Side-chain edits in a minibinder designed against sporulation protein YabP

The starting design is a 92-residue minibinder modelled with its third and fourth helices lying against strand and loop residues of the sporulation protein YabP from Eubacteriales. All structures and binding effects described here come from computation, and none is an experimental result.

Target sequence, possibly one domain of the protein: MVVEERKNIGLNNIVQNIVMENRNKLSVSGVKDVISFDDELVIIETELGLLTVKGNNLKINKLSIDTGDVSVEGEISNLGYSDPTKKSQEQGLFSKIFK

Starting binder sequence: SPPIRLSRETLDILYPLLEAFLGGQRGAKRETERRLREREGEVFSSVEDLAIFVFLAMKTAGVSMAEALAVLRAFRRRLERRGLIPPSAASQ

Here is the predicted structure of the unmutated complex.
Amino acid sequence: MVVEERKNIGLNNIVQNIVMENRNKLSVSGVKDVISFDDELVIIETELGLLTVKGNNLKINKLSIDTGDVSVEGEISNLGYSDPTKKSQEQGLFSKIFK
Amino acid sequence: SPPIRLSRETLDILYPLLEAFLGGQRGAKRETERRLREREGEVFSSVEDLAIFVFLAMKTAGVSMAEALAVLRAFRRRLERRGLIPPSAASQ
């Protein structure tokens, strides 16, 4: 139901926008951390979950020092959220990337 | 946009900040400093591009987002006070 699905979490205080332009520029707000960043994979911890960006020639090209908002440029092939409780799946992904 | 060089002067501003914020994480501090030195003398297209490089150097070294941003906010203020970039967001 909507109540347990974060309906009232951070009204006007936690606003996340994800804007993708032409699959080559992605702007993300509500960023809590940048977990991984390389030319094929960017993983961003956000207020609403872990955001995975896959592609080629990816790089972070804008960073708001005051808010932590991040922009990624490159050839974006896949964009997806993970449930915050899916830690084991995300650990498996990290193991693949680093090994 | 106004280019900025990762000069010895710029590094002399950054190193004390890395000590202040990362002194308890000596591995991360040293790795950040090493990555910065690798591109010493390089001209970045803007202060924003330089900030992104410094941010990524810290993130690669394992520095948290919060600490990296704190370092960068302090770095911006010191560049402003030394007249190396114009005063800006502090006046909002």

On binder helix 3, I52 rests on target I60, N61 and K62, F55 on target V34 and L63, and L56 on target F37. Binder K59 also lies against that phenylalanine and forms a salt bridge with target D33. On helix 4, M65 covers target V31, K32, D33 and G68, while L69 meets target L63. Binder L69, L72 and R73 gather around target I65. R73 also hydrogen-bonds to the backbone of target I65 and D66, and binder R76 pairs with the charge of D66.

All edits are to the binder. Each variant is built from and compared with the reference, the best design so far, which is initially the starting design.

The variant L56G ranks worse than the reference. Glycine has no side chain to replace the leucine on target F37, and binder K59 loses its hold on the same ring. A new contact between binder R73 and target D66 does not make up the difference. The likely costs are an uncovered aromatic surface and a more flexible helix 3.

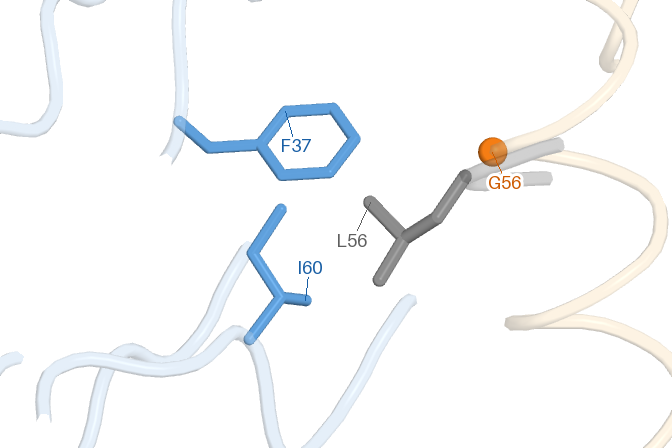
L56G beside target F37 and I60, with the old side chain in gray, the new one in orange and target residues in blue. Dashes in these pictures mark polar contacts in a single prediction; the text goes by what most predictions agree on, which may be fewer bonds.

Together, I52S, T60P and R73Q score far below the reference, and the binder can no longer be placed with confidence. Serine offers little to the stretch of target I60 to K62 that isoleucine covers. Proline may distort helix 3 where threonine grazes target F37, and glutamine lacks the reach and charge of the arginine at target I65 and D66. Any of these could be responsible.

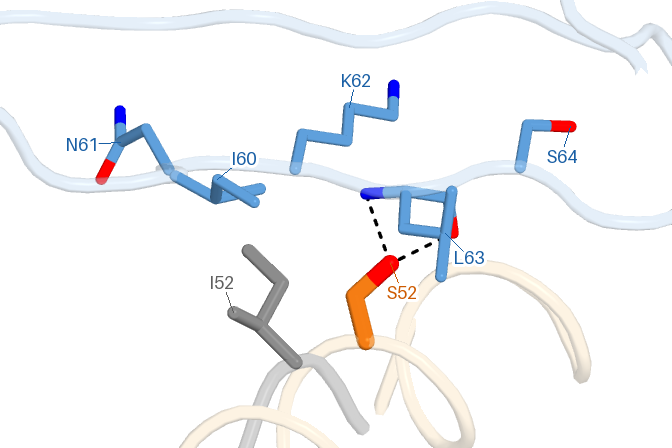
I52S with target I60, N61, K62, L63 and S64.

The combination K59H, M65F and A89S is far inferior by the score and yields no reliable binding geometry. Histidine, shorter and mostly neutral, is a poor substitute for lysine in the salt bridge to target D33. A rigid phenyl ring may not follow the surface around target V31 and G68 as methionine does. Binder A89 lies in a loop without lasting target contact, although its edit cannot be separated from the others.

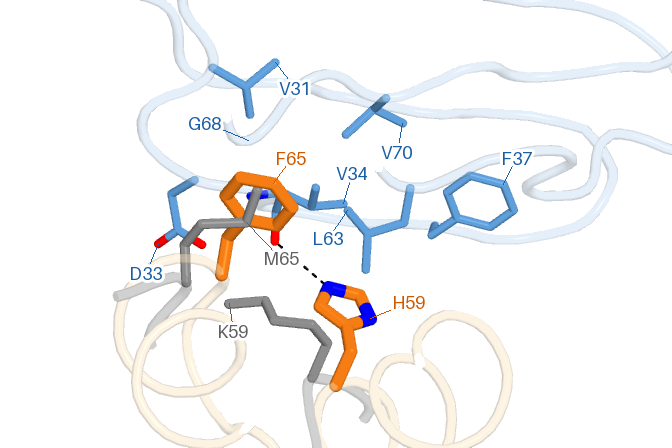
M65F and K59H with target V31, D33, V34, F37, L63, G68 and V70.

R73E alone is predicted to be severely damaging, leaving the position of the binder uncertain. Arginine donates hydrogen bonds to the backbone of target I65 and D66 while lying against I65. Glutamate cannot donate those bonds and would bring a negative charge close to D66, so lost bonding and repulsion probably act together.

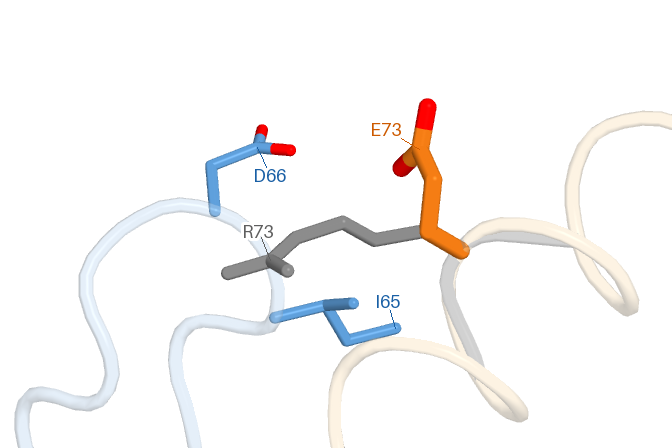
R73E laid onto the earlier design's pose, with target I65 and D66.

With I52V, the design ranks better and becomes the reference. Isoleucine spans target I60, N61 and K62, whereas valine keeps steady contact only with K62. Reduced contact does not explain a gain, although a slightly smaller branched side chain may let helix 3 settle more comfortably against the strand.

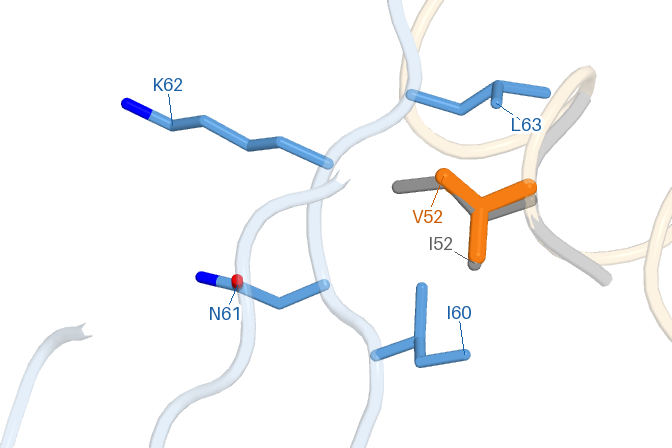
I52V with target I60, N61, K62 and L63.

The variant carrying F55L, L56M and R73H scores far below this reference. The binder adopts a different pose, with residue 55 moving from target V34 and L63 to I43 and L50, and residue 56 from target F37 to S82, D83 and P84. H73 only brushes target S36, and the arginine's backbone bonds are gone. The relocation suggests that the edits collectively weaken the fit to the original site.

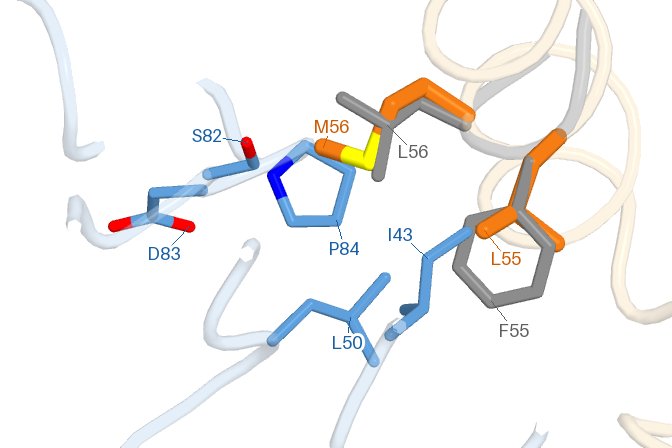
L56M and F55L, with the old binder laid onto the new pose, near target I43, L50, S82, D83 and P84.

A51I, M65E and L72N together rank far worse, with no dependable placement on the target. Isoleucine adds bulk where alanine just reaches target I65. Glutamate would put an acid beside target D33 in place of methionine's nonpolar packing, and asparagine would set a polar amide against target I65. The two polar replacements are plausible causes, but this variant isolates neither.

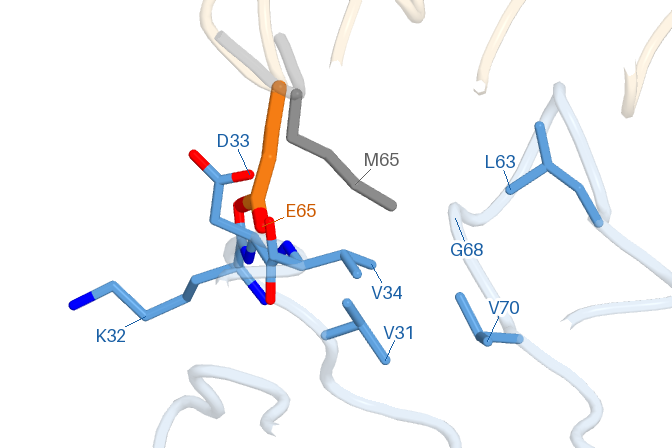
M65E laid onto the earlier design's pose, with target V31, K32, D33, V34, L63, G68 and V70.

The single edit L72Q is predicted to be highly damaging, and the complex loses its well-defined arrangement. Leucine supplies a hydrocarbon surface to target I65. Glutamine is of comparable size, but its amide needs hydrogen-bond partners that an isoleucine side chain cannot provide. Nonpolar character therefore appears important at this position.

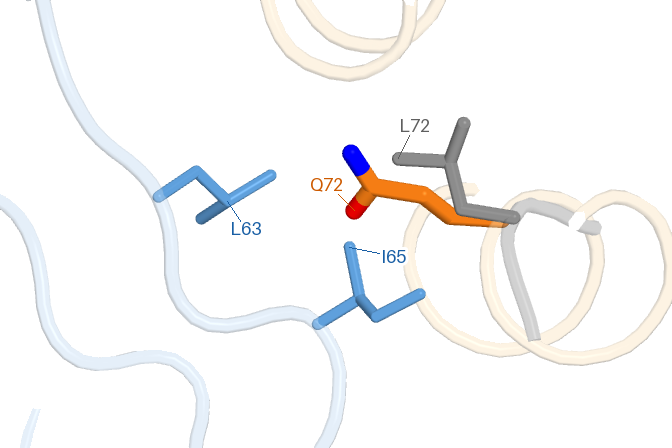
L72Q laid onto the earlier design's pose, with target L63 and I65.

Combining L56M, R73Y and R76M gives a variant that is far inferior by the score and has no trustworthy pose. In the reference, both arginines lie against target I65, with R73 bonding to the loop backbone and R76 to the carboxylate of target D66. Tyrosine and methionine remove both positive charges from this region. That loss seems a likelier cause than exchanging leucine for methionine at target F37, though the effects are confounded.

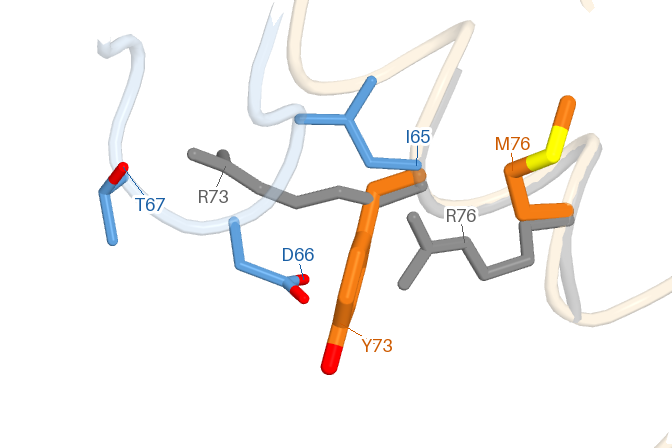
R73Y and R76M laid onto the earlier design's pose, with target I65, D66 and T67.

The binder edits E33V, L36V and A51Y score above the reference, and all are carried forward. Positions 33 and 36, on helix 2, have no persistent target contact before or after. At position 51, tyrosine rests on target I65, which alanine scarcely reaches. Fuller coverage of this hydrophobic residue is a reasonable explanation, but the helix 2 edits may also contribute.

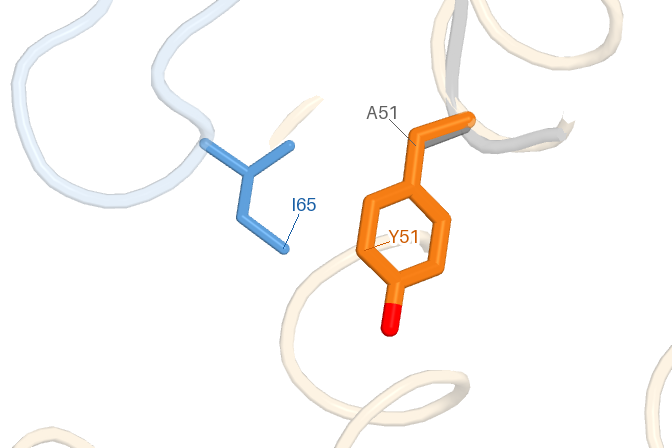
A51Y with target I65.

The variant with K59M, L69V and R73L ranks far worse and cannot be positioned reliably. Methionine could preserve lysine's packing on target V34 and F37, but not its salt bridge to D33. Valine has less reach than leucine toward target L63 and I65, and leucine at 73 has no side-chain donor for the target backbone. Nonpolar surface alone seems unable to stand in for these combined interactions.

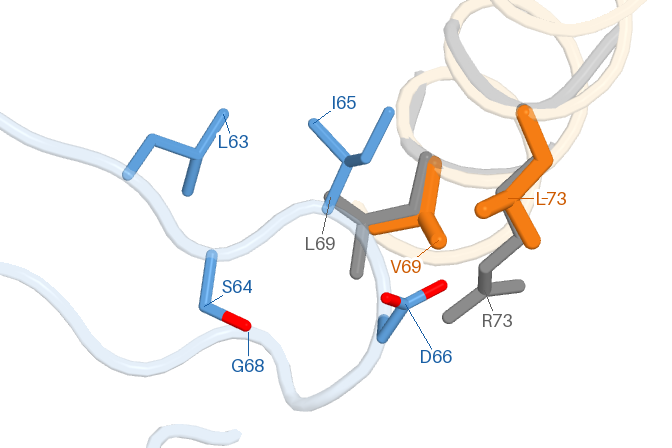
L69V and R73L laid onto the earlier design's pose, with target L63, S64, I65, D66 and G68.

Y51Q, L69F and R73H jointly score far below the reference. Q51 makes only marginal contact with target I65, while F69 keeps target L63 and I65 and adds G68. H73 lies against target I65 and D66 but bonds only to the backbone of I65. Elsewhere, binder K59 gains a hydrogen bond to the backbone of target V34, and binder M65 a backbone bond with target D33. The losses around the I65 loop may outweigh these additions.

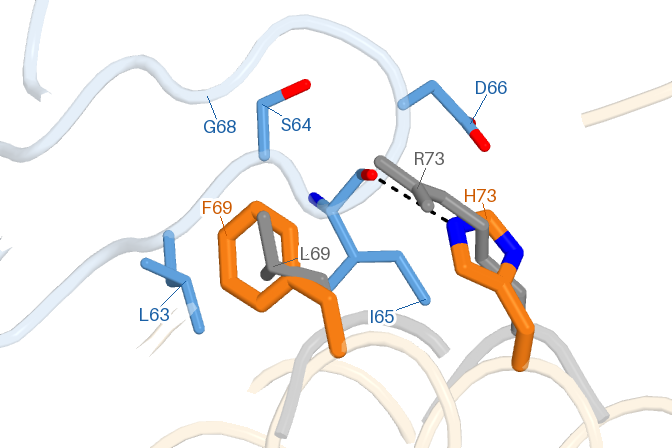
L69F and R73H with target L63, S64, I65, D66 and G68.

The set V52Y, L72I and R73H is predicted to be strongly damaging, and no convincing pose emerges. Tyrosine may crowd target I60, N61 and K62, all of which valine touches in the current reference. Isoleucine at 72 remains hydrophobic but presents a different shape to target I65, and histidine shortens the reach to that loop's backbone. Their individual shares are unresolved.

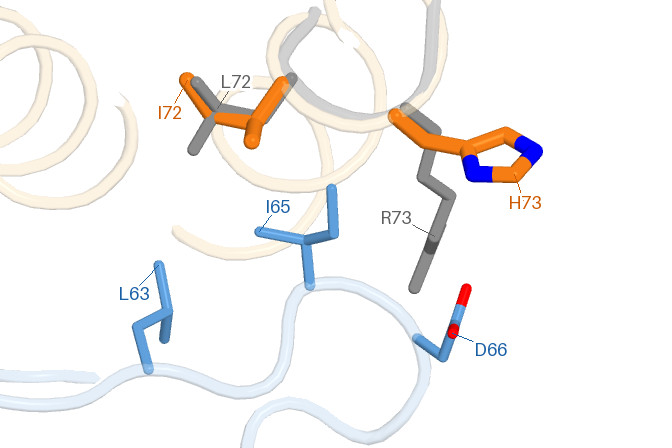
R73H and L72I laid onto the earlier design's pose, with target L63, I65 and D66.

L11E is predicted to be tolerated, ranking about level with the reference, which is retained. Neither leucine nor glutamate at this helix 1 position makes sustained contact with the target, consistent with the small consequence of adding a charge here.

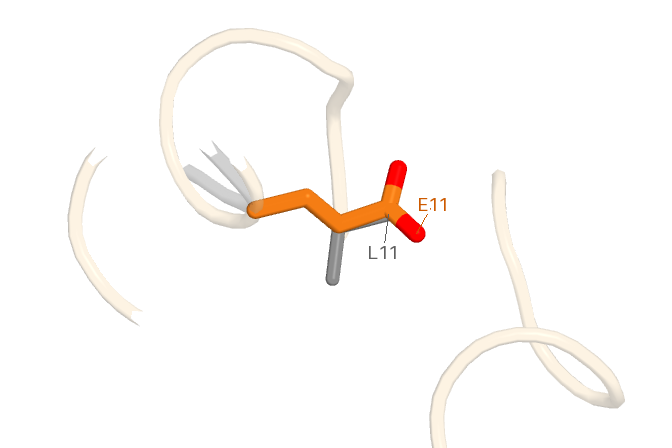
L11E, with no target residue close enough to be drawn.

By the score, Y51L is far inferior to the reference. Leucine still lies on target I65, but the salt bridge between binder R76 and target D66 disappears. The broad tyrosine ring may help hold helix 4 and the target loop in register. Because this edit stands alone, it shows that the prediction prefers tyrosine to leucine here, even though both reach the same target residue.

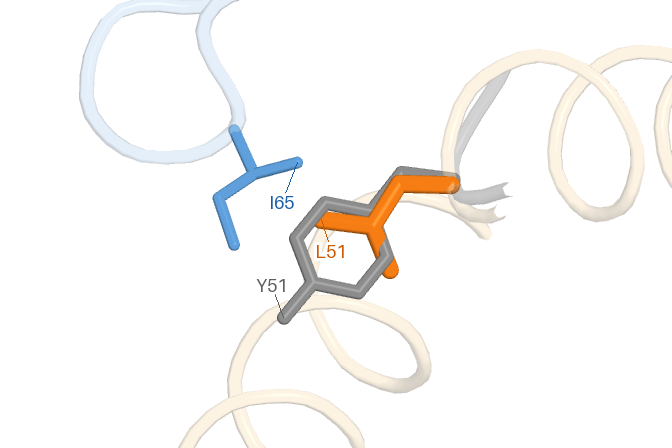
Y51L with target I65.

The variant E40R, F53E and A70P ranks better and is adopted as the reference. These positions, in a loop, helix 3 and helix 4 respectively, lack steady target contacts in either design. Binder K59 gains a hydrogen bond to the backbone of target V34, and binder M65 a backbone bond with target D33. A subtle shift of the helices is possible, but the same bonds appear in the low-scoring Y51Q, L69F and R73H variant, so they do not guarantee a gain. No single edit can be credited.

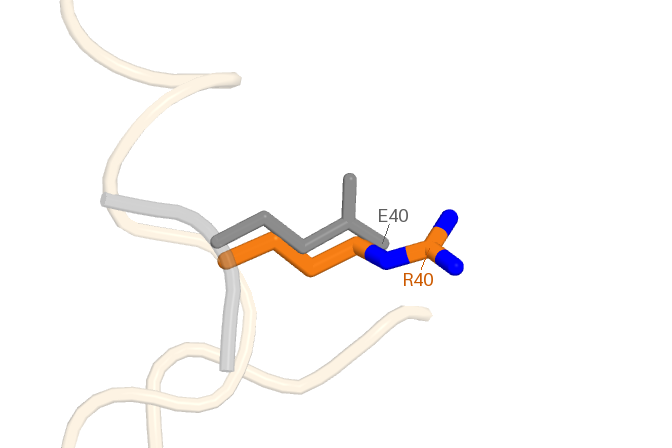
E40R, with no target residue close enough to be drawn.

With L56F, T60F and M65R, the design scores far below the reference and has no assured placement. Two phenyl rings may overfill the space beside target F37, which leucine covers and threonine only skims. Arginine at 65 might seem suited to target D33, but it would also bring a bulky charged group toward target V31 and K32, where methionine packs. Crowding at either site could contribute.

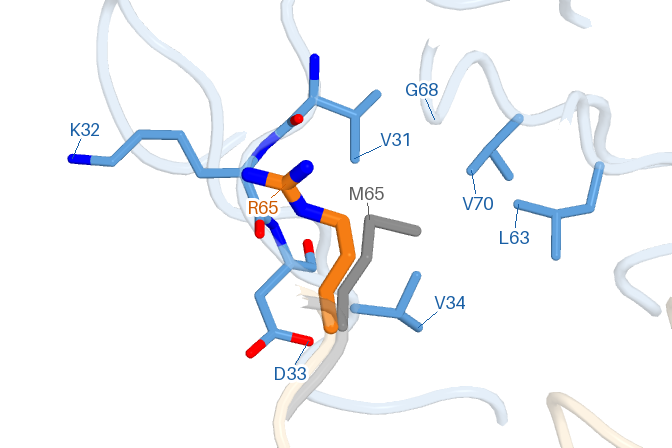
M65R laid onto the earlier design's pose, with target V31, K32, D33, V34, L63, G68 and V70.

K59Y, T60I and R73K together rank far worse, and the binder moves to another pose. Residue 59 leaves target D33, V34 and F37 to hydrogen-bond with E45 and lie against E45, L50 and P84. Binder I60 meets target P84, and K73 rests on target F37, away from I65 and D66. Keeping a positive charge at 73 is thus insufficient to hold the original pose when these other edits accompany it.

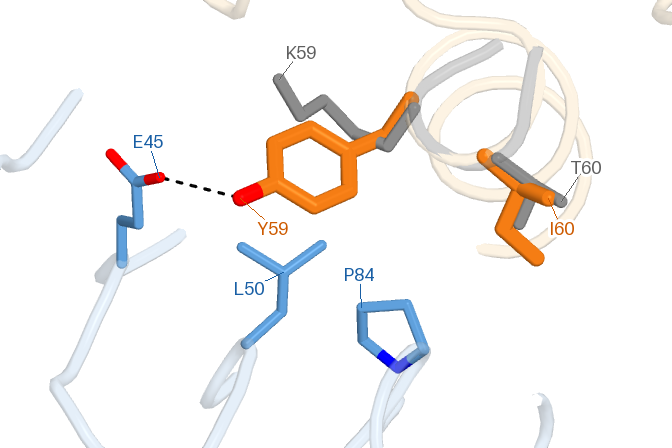
K59Y and T60I, with the old binder laid onto the new pose, near target E45, L50 and P84.

The best design overall carries E33V, L36V, E40R, A51Y, I52V, F53E and A70P. It ranks far better than the starting design, and its interface is predicted with confidence.

Final binder sequence: SPPIRLSRETLDILYPLLEAFLGGQRGAKRETVRRVRERRGEVFSSVEDLYVEVFLAMKTAGVSMAEALPVLRAFRRRLERRGLIPPSAASQ

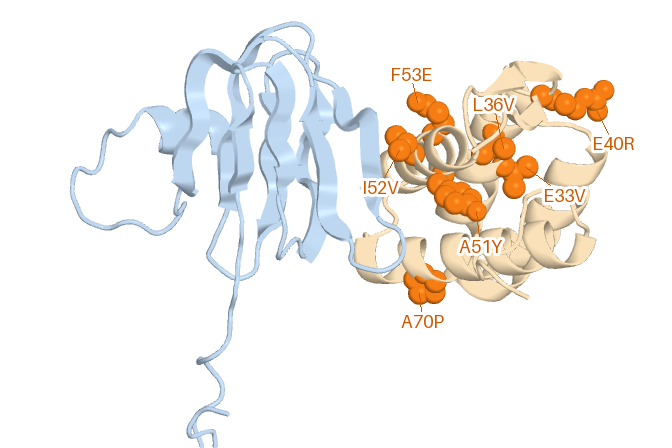
The whole final complex, with the target in pale blue, the binder in pale orange and side chains that differ from the start as orange spheres.

The predictions favor a binder that surrounds target I65 with nonpolar surface and secures the adjoining loop with polar bonds. Binder Y51, L69 and L72 supply the packing, with single edits supporting tyrosine over leucine at 51 and leucine over glutamine at 72. Binder R73 bonds to the backbone of target I65 and D66, and R76 pairs with D66. Every variant that replaces R73 ranks far worse, although only glutamate is tested alone.

Across the rest of the site, the predictions favor compact valine at binder 52 against target I60 and K62, and leucine rather than glycine at 56 against target F37. The best design also retains F55 on target V34 and L63, K59 bonded to target D33 and V34, and flexible M65 over target V31 to D33. Like L69 and R76, these three are changed only in combinations, so their individual importance is less certain. The changes to avoid, by these predictions, are an acid at binder 73, polar side chains in the packing around target I65, loss of cover on target F37 and, more tentatively, added bulk at binder 52, 60 and 65.